Nanobody design against a bacterial PPM-type phosphatase domain-containing protein

Target sequence: MRAEHILEKGSGRINEDALVMEGSLFGVFDGATSLDKALFDGCKTGGKIASSTACDVFKKNGASLEILAGKANEKIWETMISHGVNLSERQNLWSTSAAVAKVDGRVLEWVQAGDACIILVHGDGSHRVLGEKPDHDFETLSLWKQMAQTSPVTIGQALAHQIAKTRQQMNRTYGVLNGERAAENFILSGVEPLEEVAHILLFTDGLQLPTPDPEPLKRFDDLVNNYLRLGLHGLRDRIRAIEDKDPMCRQYPRFKCHDDIAAIAVTL

Starting nanobody (VHH): QVQLQESGGGLVQPGGSLRLSCAASGSTFSDYYLGWYRQPPGKQREWVATISPEGKTNYADSVKGRFAISRDNAKNTVYLQMNDLKPEDTAVYYCNAQRRYEGSWGQGTQVTVSS

A model of the two together, with the target as the first chain:
């Protein structure tokens, strides 16, 4: 079993993604960029603290991944309280998505919260996506597509209200680990046989190929095909090349030129 | 249900010190996160300090090094020692007791830093 990874800052000031690779435990975490500009512990964002906190809980291990996801959620709550975060301003809660897998012989245990992804790639090149595939940013990106060609400002400036509205939907229409009790209803988990599985891919949404047309459900055919053809780093290079040709996110709707990337490819 | 009462506020000159207390009744503090918040005149309430059930402390940058939060679980009381007070510390100070899904606020105590 061999693993490779990417942990790479995008266009933002800090990398809010995190990853864990310890023995047979693999995880990626996507801390959400804060809507307010509050900083904590001198220089950290809430998204950074959320992703790091969840990552540290899984690193300590000692339980099933579903239990650890619940503990991560509780630890994020504790950390927010300890930093005086206003829990009534739900759009400003610190949040992270998570995708974590543990290999145990011929079996994979997995957990997912939010839009971090786990894909099983078979020896014949077919694939299976674990967990849920809805794109909670579909409405926002669709609005941006309608207006982007003539907008004098970025998506974040143009659609600030819509982005905040989507953040209000955390743990109502989509899941994240943000300290709320309701997050527990959106934690997905399972156990999968690894027979005929050649690769396990875990990644945050920065590893997704930009597309010109937002869709309500995420599709990964092109991602897997590029991974198999180019490898993990070749896939990343292609993504960055597409993004570099569209720095204002007009042709390929997205929130910033380059997103943070946390990705792990395990070859069995 | 825990009920909270602050005390120790008052008028103090710049550079002076005050110690705020917040006593609980109706329940014990031992499993609560305890905090101090303040609302300056004409501004939103802001966080000052928090102490965990285990005694770990955290402070807003504006008060770090000058203020110290502590707890005495036997007396069901949380304290805020405020040193080197400045006019911008003038506010109504509130204590808060919080555990998962349950929280309480005190009534507030006025601190005024003026010559």
């Amino acid at each position: 079993m061999r693993a490779e990874h990417i942990l790479e800052k995008g266009s933002g000031r800090i990398n809010e993604d995190a990853l864990v690779m310890e023995g047979s435990l693999f995880g990626v975490f996507d801390g959400a960029t804060s809507l307010d500009k509050a900083l904590f512990d001198g220089c950290k964002t809430g998204g950074k603290i959320a992703s790091s906190t969840a990552c540290d809980v899984f690193k300590k291990n000692g339980a099933s991944l579903e239990i650890l996801a619940g503990k991560a959620n509780e630890k994020i709550w504790e950390t927010m309280i300890s930093h005086g975060v206003n829990l009534s301003e739900r759009q400003n809660l610190w949040s992270t998505s998570a995708a974590v897998a543990k290999v145990d012989g011929r079996v994979l245990e997995w957990v997912q919260a939010g839009d971090a992804c786990i894909i099983l790639v078979h020896g014949d090149g077919s694939h299976r996506v674990l967990g849920e595939k809805p794109d909670h940013d579909f409405e926002t990106l669709s609005l941006w597509k309608q207006m982007a060609q003539t907008s004098p400002v970025t998506i974040g400036q143009a659609l600030a209200h819509q982005i905040a509205k989507t953040r209000q939907q955390m743990n109502r229409t989509y899941g994240v680990l943000n300290g709320e009790r309701a997050a527990e209803n959106f934690i997905l988990s399972g156990v999968e046989p690894l027979e005929e599985v050649a690769h396990i891919l875990l990644f945050t949404d920065g590893l997704q190929l930009p597309t010109p047309d937002p869709e309500p459900l995420k599709r990964f055919d092109d991602l897997v095909n590029n991974y198999l053809r180019l490898g993990l780093h070749g896939l990343r290079d292609r993504i960055r090349a597409i993004e570099d040709k569209d720095p204002m996110c007009r042709q390929y709707p997205r929130f910033k030129c380059h997103d943070d990337i946390a990705a792990i490819a395990v070859t069995l | 249900q825990v009920q909270l009462q602050e005390s120790g506020g008052g008028l103090v000159q710049p550079g002076g010190s005050l110690r705020l207390s917040c006593a609980a009744s109706g329940s014990t503090f031992s499993d609560y996160y305890l905090g101090w918040y303040r609302q300056p005149p004409g501004k939103q309430r802001e966080w000052v300090a928090t102490i965990s059930p285990e005694g770990k402390t955290n402070y807003a940058d504006s008060v770090k090094g000058r203020f110290a939060i502590s707890r005495d679980n036997a007396k069901n009381t949380v304290y805020l020692q405020m040193n080197d007070l400045k006019p911008e510390d003038t506010a109504v100070y509130y204590c808060n007791a919080q555990r998962r899904y349950e929280g309480s606020w005190g009534q507030g105590t006025q601190v005024t830093v003026s010559s």

The site on the phosphatase centred on a helical stretch carrying N73, E74, W77, E78, I81, S82 and H83. Helical R181 and loop residues D41, G84, L87, G179 and E180 completed it. All structures and outcomes here were computed, and none came from an assay. Numbering is sequential along each chain and follows no antibody scheme.

In the starting design, the binder's Y33 (CDR1) lay against target W77, E78 and I81. Framework Y37 touched target G84, and framework W47 touched H83 and G84. In CDR2, T50 and N58 hydrogen-bonded to the target backbone at I81 and S82, respectively. In CDR3, Q98 met target W77 and I81, R100 met E74 and W77, and Y101 met R181. Each variant was made from, and compared with, the best design so far, called the reference. All changes were in the binder.

Variant 1. R100L replaced the CDR3 arginine that lay against target E74 and W77 with a shorter, uncharged side chain. It ranked about level with the reference, which stayed in place. Leucine touched the same two residues, and the binder's Y101 gained a contact with target E180. In this setting, a nonpolar side chain could apparently do about as much as arginine.

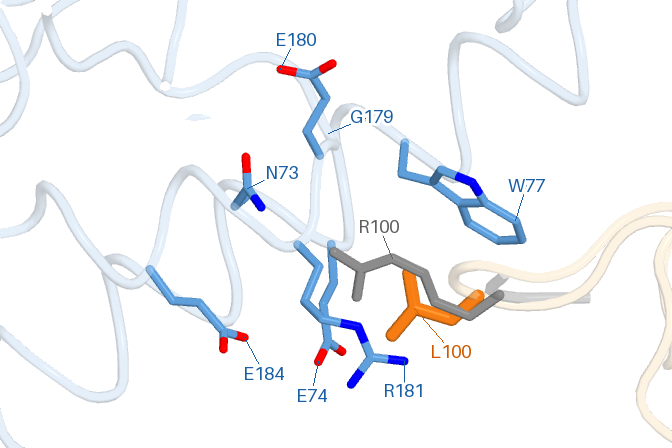
R100L near target E74, W77 and R181, with the old side chain in gray, the new one in orange and target residues in blue. Only one of the repeated predictions is pictured each time, with dashes for its possible hydrogen bonds; only those that persist from model to model count as bonds in the text.

Variant 2. Y101G removed the CDR3 ring that rested on target R181. The variant ranked better and became the reference. Glycine made no lasting contact, but the neighbouring R100 now reached target R181, despite their like charges. In this model R100 also had a salt bridge to target E74 and a hydrogen bond to the backbone of G179. Losing the ring may have given the arginine room to settle.

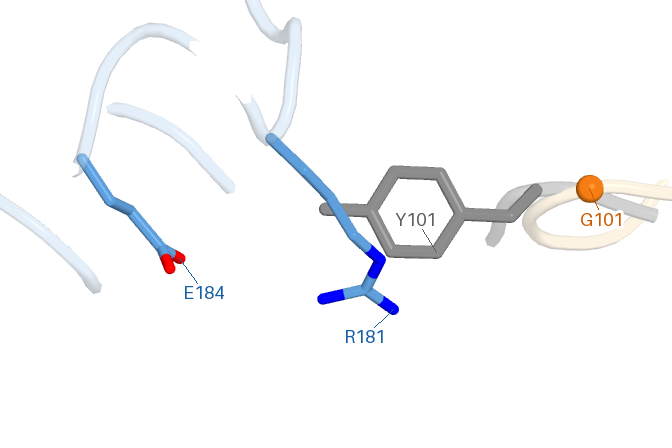
Y101G with target R181 and E184.

Variant 3. R100I put a branched, nonpolar residue in place of the arginine that linked target E74, W77, G179 and R181. The predicted effect was strongly negative, and the change was dropped. The variant could not be placed reliably on the target. Isoleucine can form neither the salt bridge nor the side-chain hydrogen bond, and with glycine at 101, CDR3 probably had little else to hold it there.

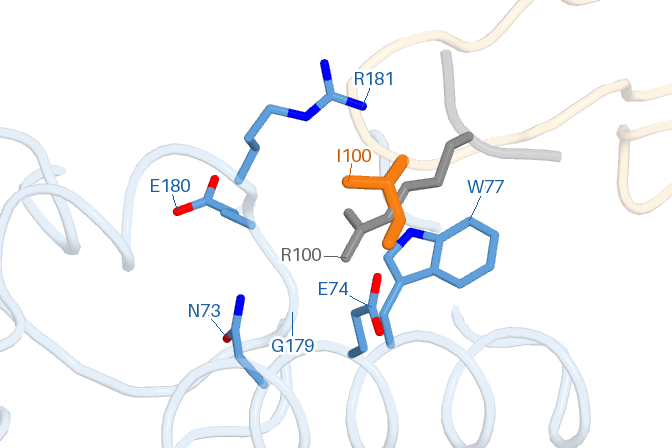
R100I with target E74, W77, G179 and R181.

Variant 4. T50N exchanged the CDR2 threonine, which touched target S82 in the reference, for an amide. The ranking was essentially unchanged, so threonine stayed. N50 hydrogen-bonded to the backbone of target I81, while binder Q98 reached target L87 and binder W105 hydrogen-bonded to target S88. However, Y33 lost its contact with target E78, and R100 lost its salt bridge to E74. The gains and losses seem to have cancelled.

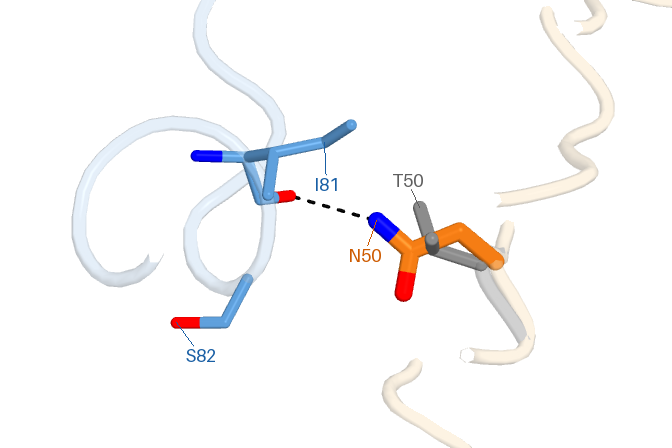
T50N with target I81 and S82, the old binder laid onto the new pose.

Variant 5. T50I made the same residue, next to target S82, larger and nonpolar. The predicted effect was neutral, and the reference was kept. Isoleucine still touched S82, and binder Q98 again reached target L87. Three contacts went: Y33 with target E78, N58 with target S82, and the salt bridge from R100 to target E74. Position 50 appeared to accept polar and nonpolar side chains of modest size, with no net benefit from either replacement.

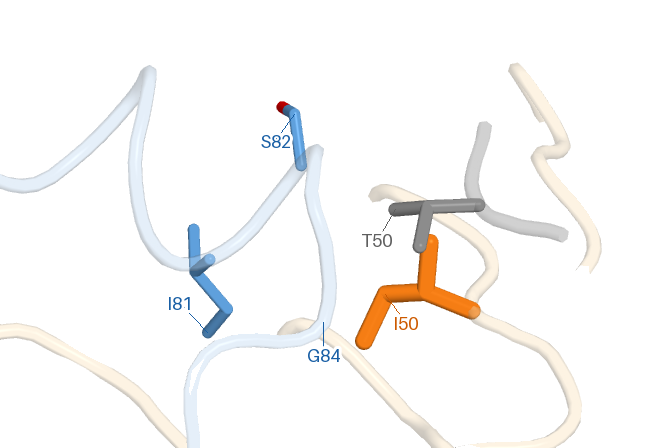
T50I with target I81, S82 and G84.

Variant 6. N58I replaced the CDR2 asparagine that sat against target S82 with a hydrophobic residue. This ranked far worse and was discarded. No dependable arrangement of the complex emerged. Asparagine had hydrogen-bonded to the S82 backbone in the starting design, so this spot may need a polar group, which isoleucine lacks.

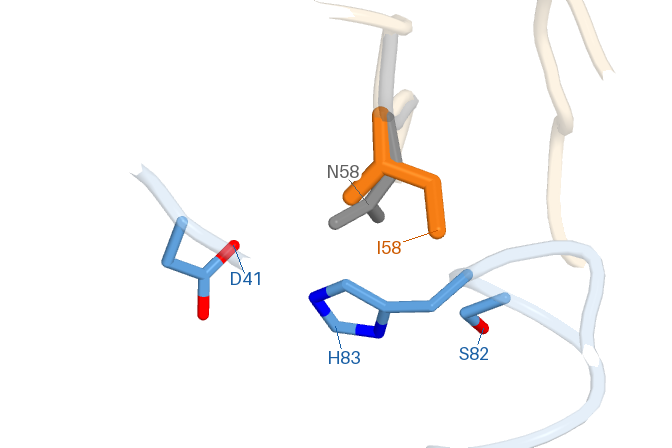
N58I with target D41, S82 and H83, the variant laid onto the earlier design's pose.

Variant 7. Y33F+N58G+R100S altered all three CDRs. In the reference, Y33 touched target W77, E78 and I81, N58 touched S82, and R100 spanned E74, W77, G179 and R181. Together the changes had a large negative predicted effect, and the set was not kept. The binder's position on the target became uncertain. Shortening two contacting side chains was a plausible cause, but this variant alone could not apportion the loss.

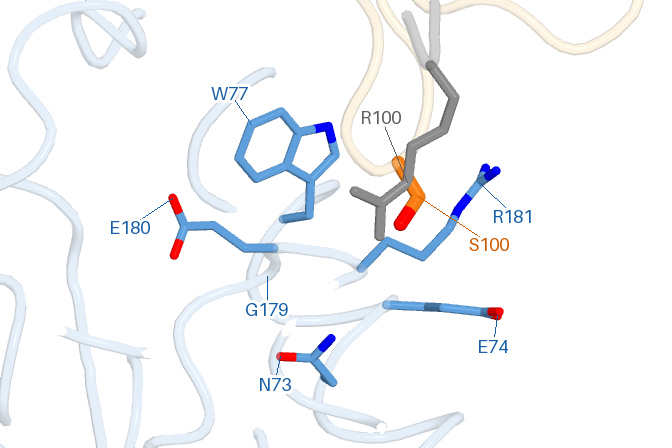
R100S, one of the three changes, with target E74, W77, G179 and R181.

Variant 8. N58G, on its own, deleted the side chain that met target S82. It ranked far below the reference, so asparagine remained. Again the model found no trustworthy placement, which showed that this change was enough to produce a loss like that of variant 7. Since both isoleucine and glycine fared badly, the likeliest explanation was a need for the asparagine's shape and polar amide, although extra flexibility from glycine may have contributed.

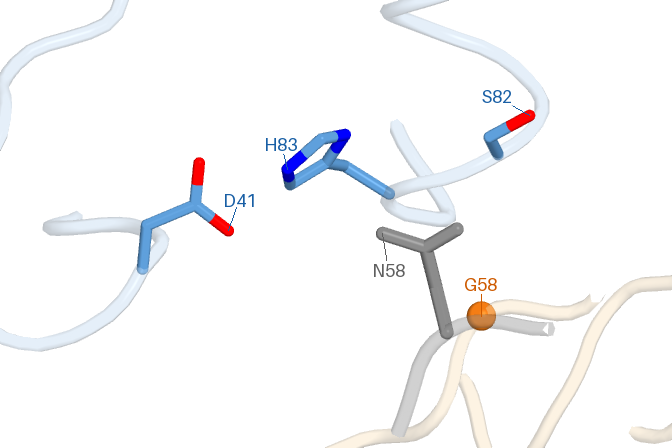
N58G with target D41, S82 and H83.

Variant 9. Y33F took the hydroxyl off the CDR1 ring that lay against target W77, E78 and I81. The predicted effect was positive, and this design became the reference, carrying Y33F+Y101G. Phenylalanine touched the same three residues, so the contacts did not explain the gain. Possibly a plain ring suited the largely nonpolar surface of W77 and I81, since a partly buried hydroxyl is costly when it has no partner.

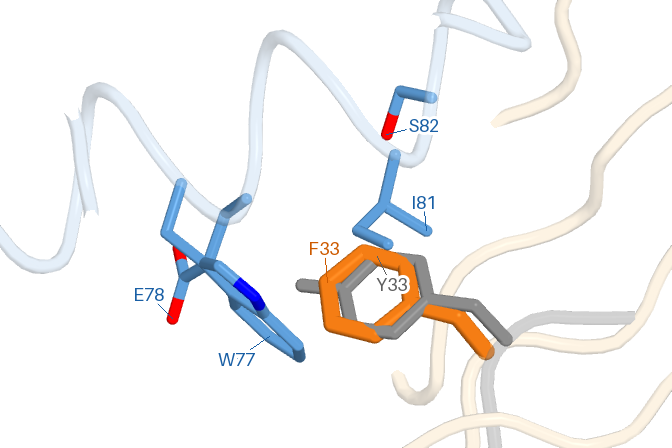
Y33F with target W77, E78, I81 and S82.

Variant 10. R100L was tried again, now alongside F33 and G101. The arginine it replaced held the salt bridge to target E74 and also met W77, G179 and R181. The variant ranked much worse and was set aside. Its placement on the target could not be predicted with confidence. The same change had been neutral in variant 1, which suggested that leucine depended on having Y101 beside it, though the two backgrounds also differed at position 33.

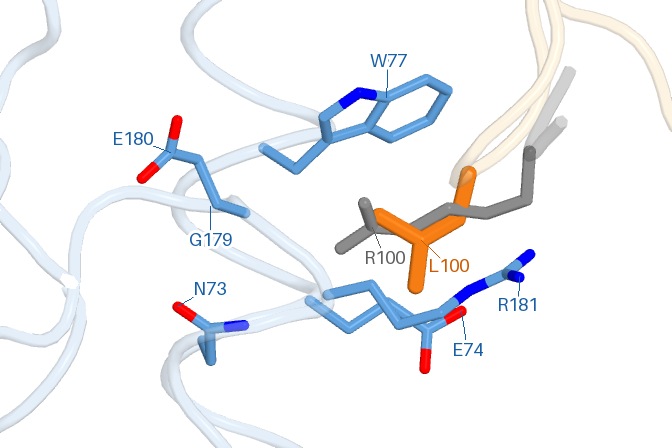
R100L with target E74, W77, G179 and R181.

Variant 11. T28G+Q98R+R100L combined one CDR1 change with two in CDR3. T28 had no persistent target contact, Q98 touched target I81, and R100 tied together E74, W77, G179 and R181. The predicted effect was heavily negative, leaving the reference as it was. The model gave no reliable complex. R100L alone had done the same in this background, and the other two changes did not make up for it.

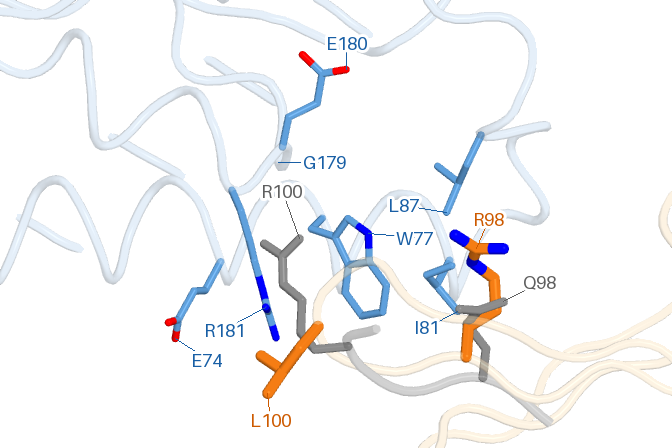
R100L and Q98R with target E74, W77, I81, L87 and R181.

Variant 12. G101Y restored the tyrosine where glycine had made no stable contact. It ranked worse, and glycine was retained. The ring returned to target R181, and binder T50 regained its contact and backbone hydrogen bond with target I81, but R100 lost touch with R181. This mirrored variant 2 and suggested that R100 and Y101 competed for the same part of the target.

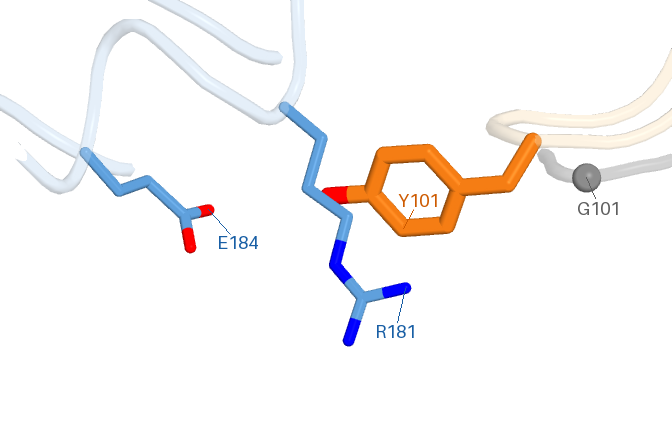
G101Y with target R181 and E184.

Variant 13. Q98R+R100L+G101Y changed three CDR3 positions. Beforehand, Q98 touched target I81, R100 engaged E74, W77, G179 and R181, and G101 had no regular partner. The combination ranked better and took over as the reference. R98 lay against target I81 and L87, while L100 touched E74 and E78 and hydrogen-bonded through its backbone to W77. Y101 now contacted target W77, E180 and R181, with hydrogen bonds to the backbone of G179 and R181. Elsewhere, N58 regained its hydrogen bond to the target S82 backbone, and F33 lost contact with W77. Leucine probably left room for tyrosine to take over much of the surface that arginine had covered. R100L and G101Y had each ranked worse alone in this background, and Q98R was never tested singly, so the gain belonged to the set.

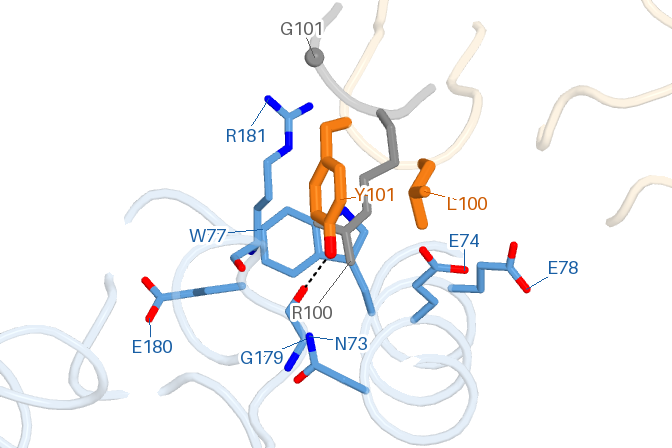
R100L and G101Y with target E74, W77, E78, G179, E180 and R181.

Variant 14. T28G removed a CDR1 side chain that had no sustained contact with the target. The ranking hardly moved, and the change was not adopted. Glycine made no steady contact either, as expected for a position outside the interface. This also suggested that variants 11 and 13 had fared differently because of residue 101, their only other difference.

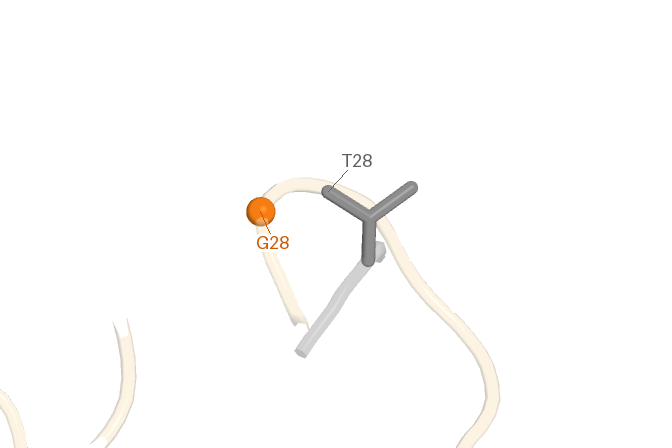
T28G, the old binder laid onto the new pose, with no target residue close enough to be drawn.

The best design overall was variant 13, which differed from the start by Y33F+Q98R+R100L. It ranked far better than the starting nanobody, and its interface was predicted with confidence.

Final sequence: QVQLQESGGGLVQPGGSLRLSCAASGSTFSDYFLGWYRQPPGKQREWVATISPEGKTNYADSVKGRFAISRDNAKNTVYLQMNDLKPEDTAVYYCNARRLYEGSWGQGTQVTVSS

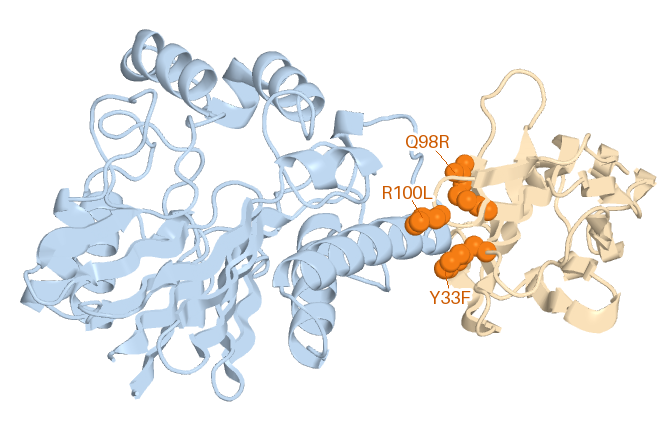
The whole final complex, with the target in pale blue, the binder in pale orange and the side chains that differ from the start as orange spheres.

Against this target, the predictions favored a binder that covered the helix from E74 to S82 and reached across to G179, E180 and R181. Binder position 33 did better with phenylalanine than tyrosine, ending up against target E78, I81 and S82. Position 58 called for asparagine beside target S82, and isoleucine and glycine were the residues to avoid there. Binder W47 covered target H83 and G84 but was never varied. Position 50 tolerated threonine, asparagine or isoleucine, and position 28 mattered little.

In CDR3, the predictions favored choosing positions 100 and 101 as a pair. Arginine did better with glycine beside it than with tyrosine. The top-ranked arrangement had leucine against target E74 and E78 and tyrosine reaching W77 and G179 to R181, accompanied by R98 along target I81 and L87. The pairing to avoid was glycine at 101 without arginine at 100, since every such variant ranked far worse.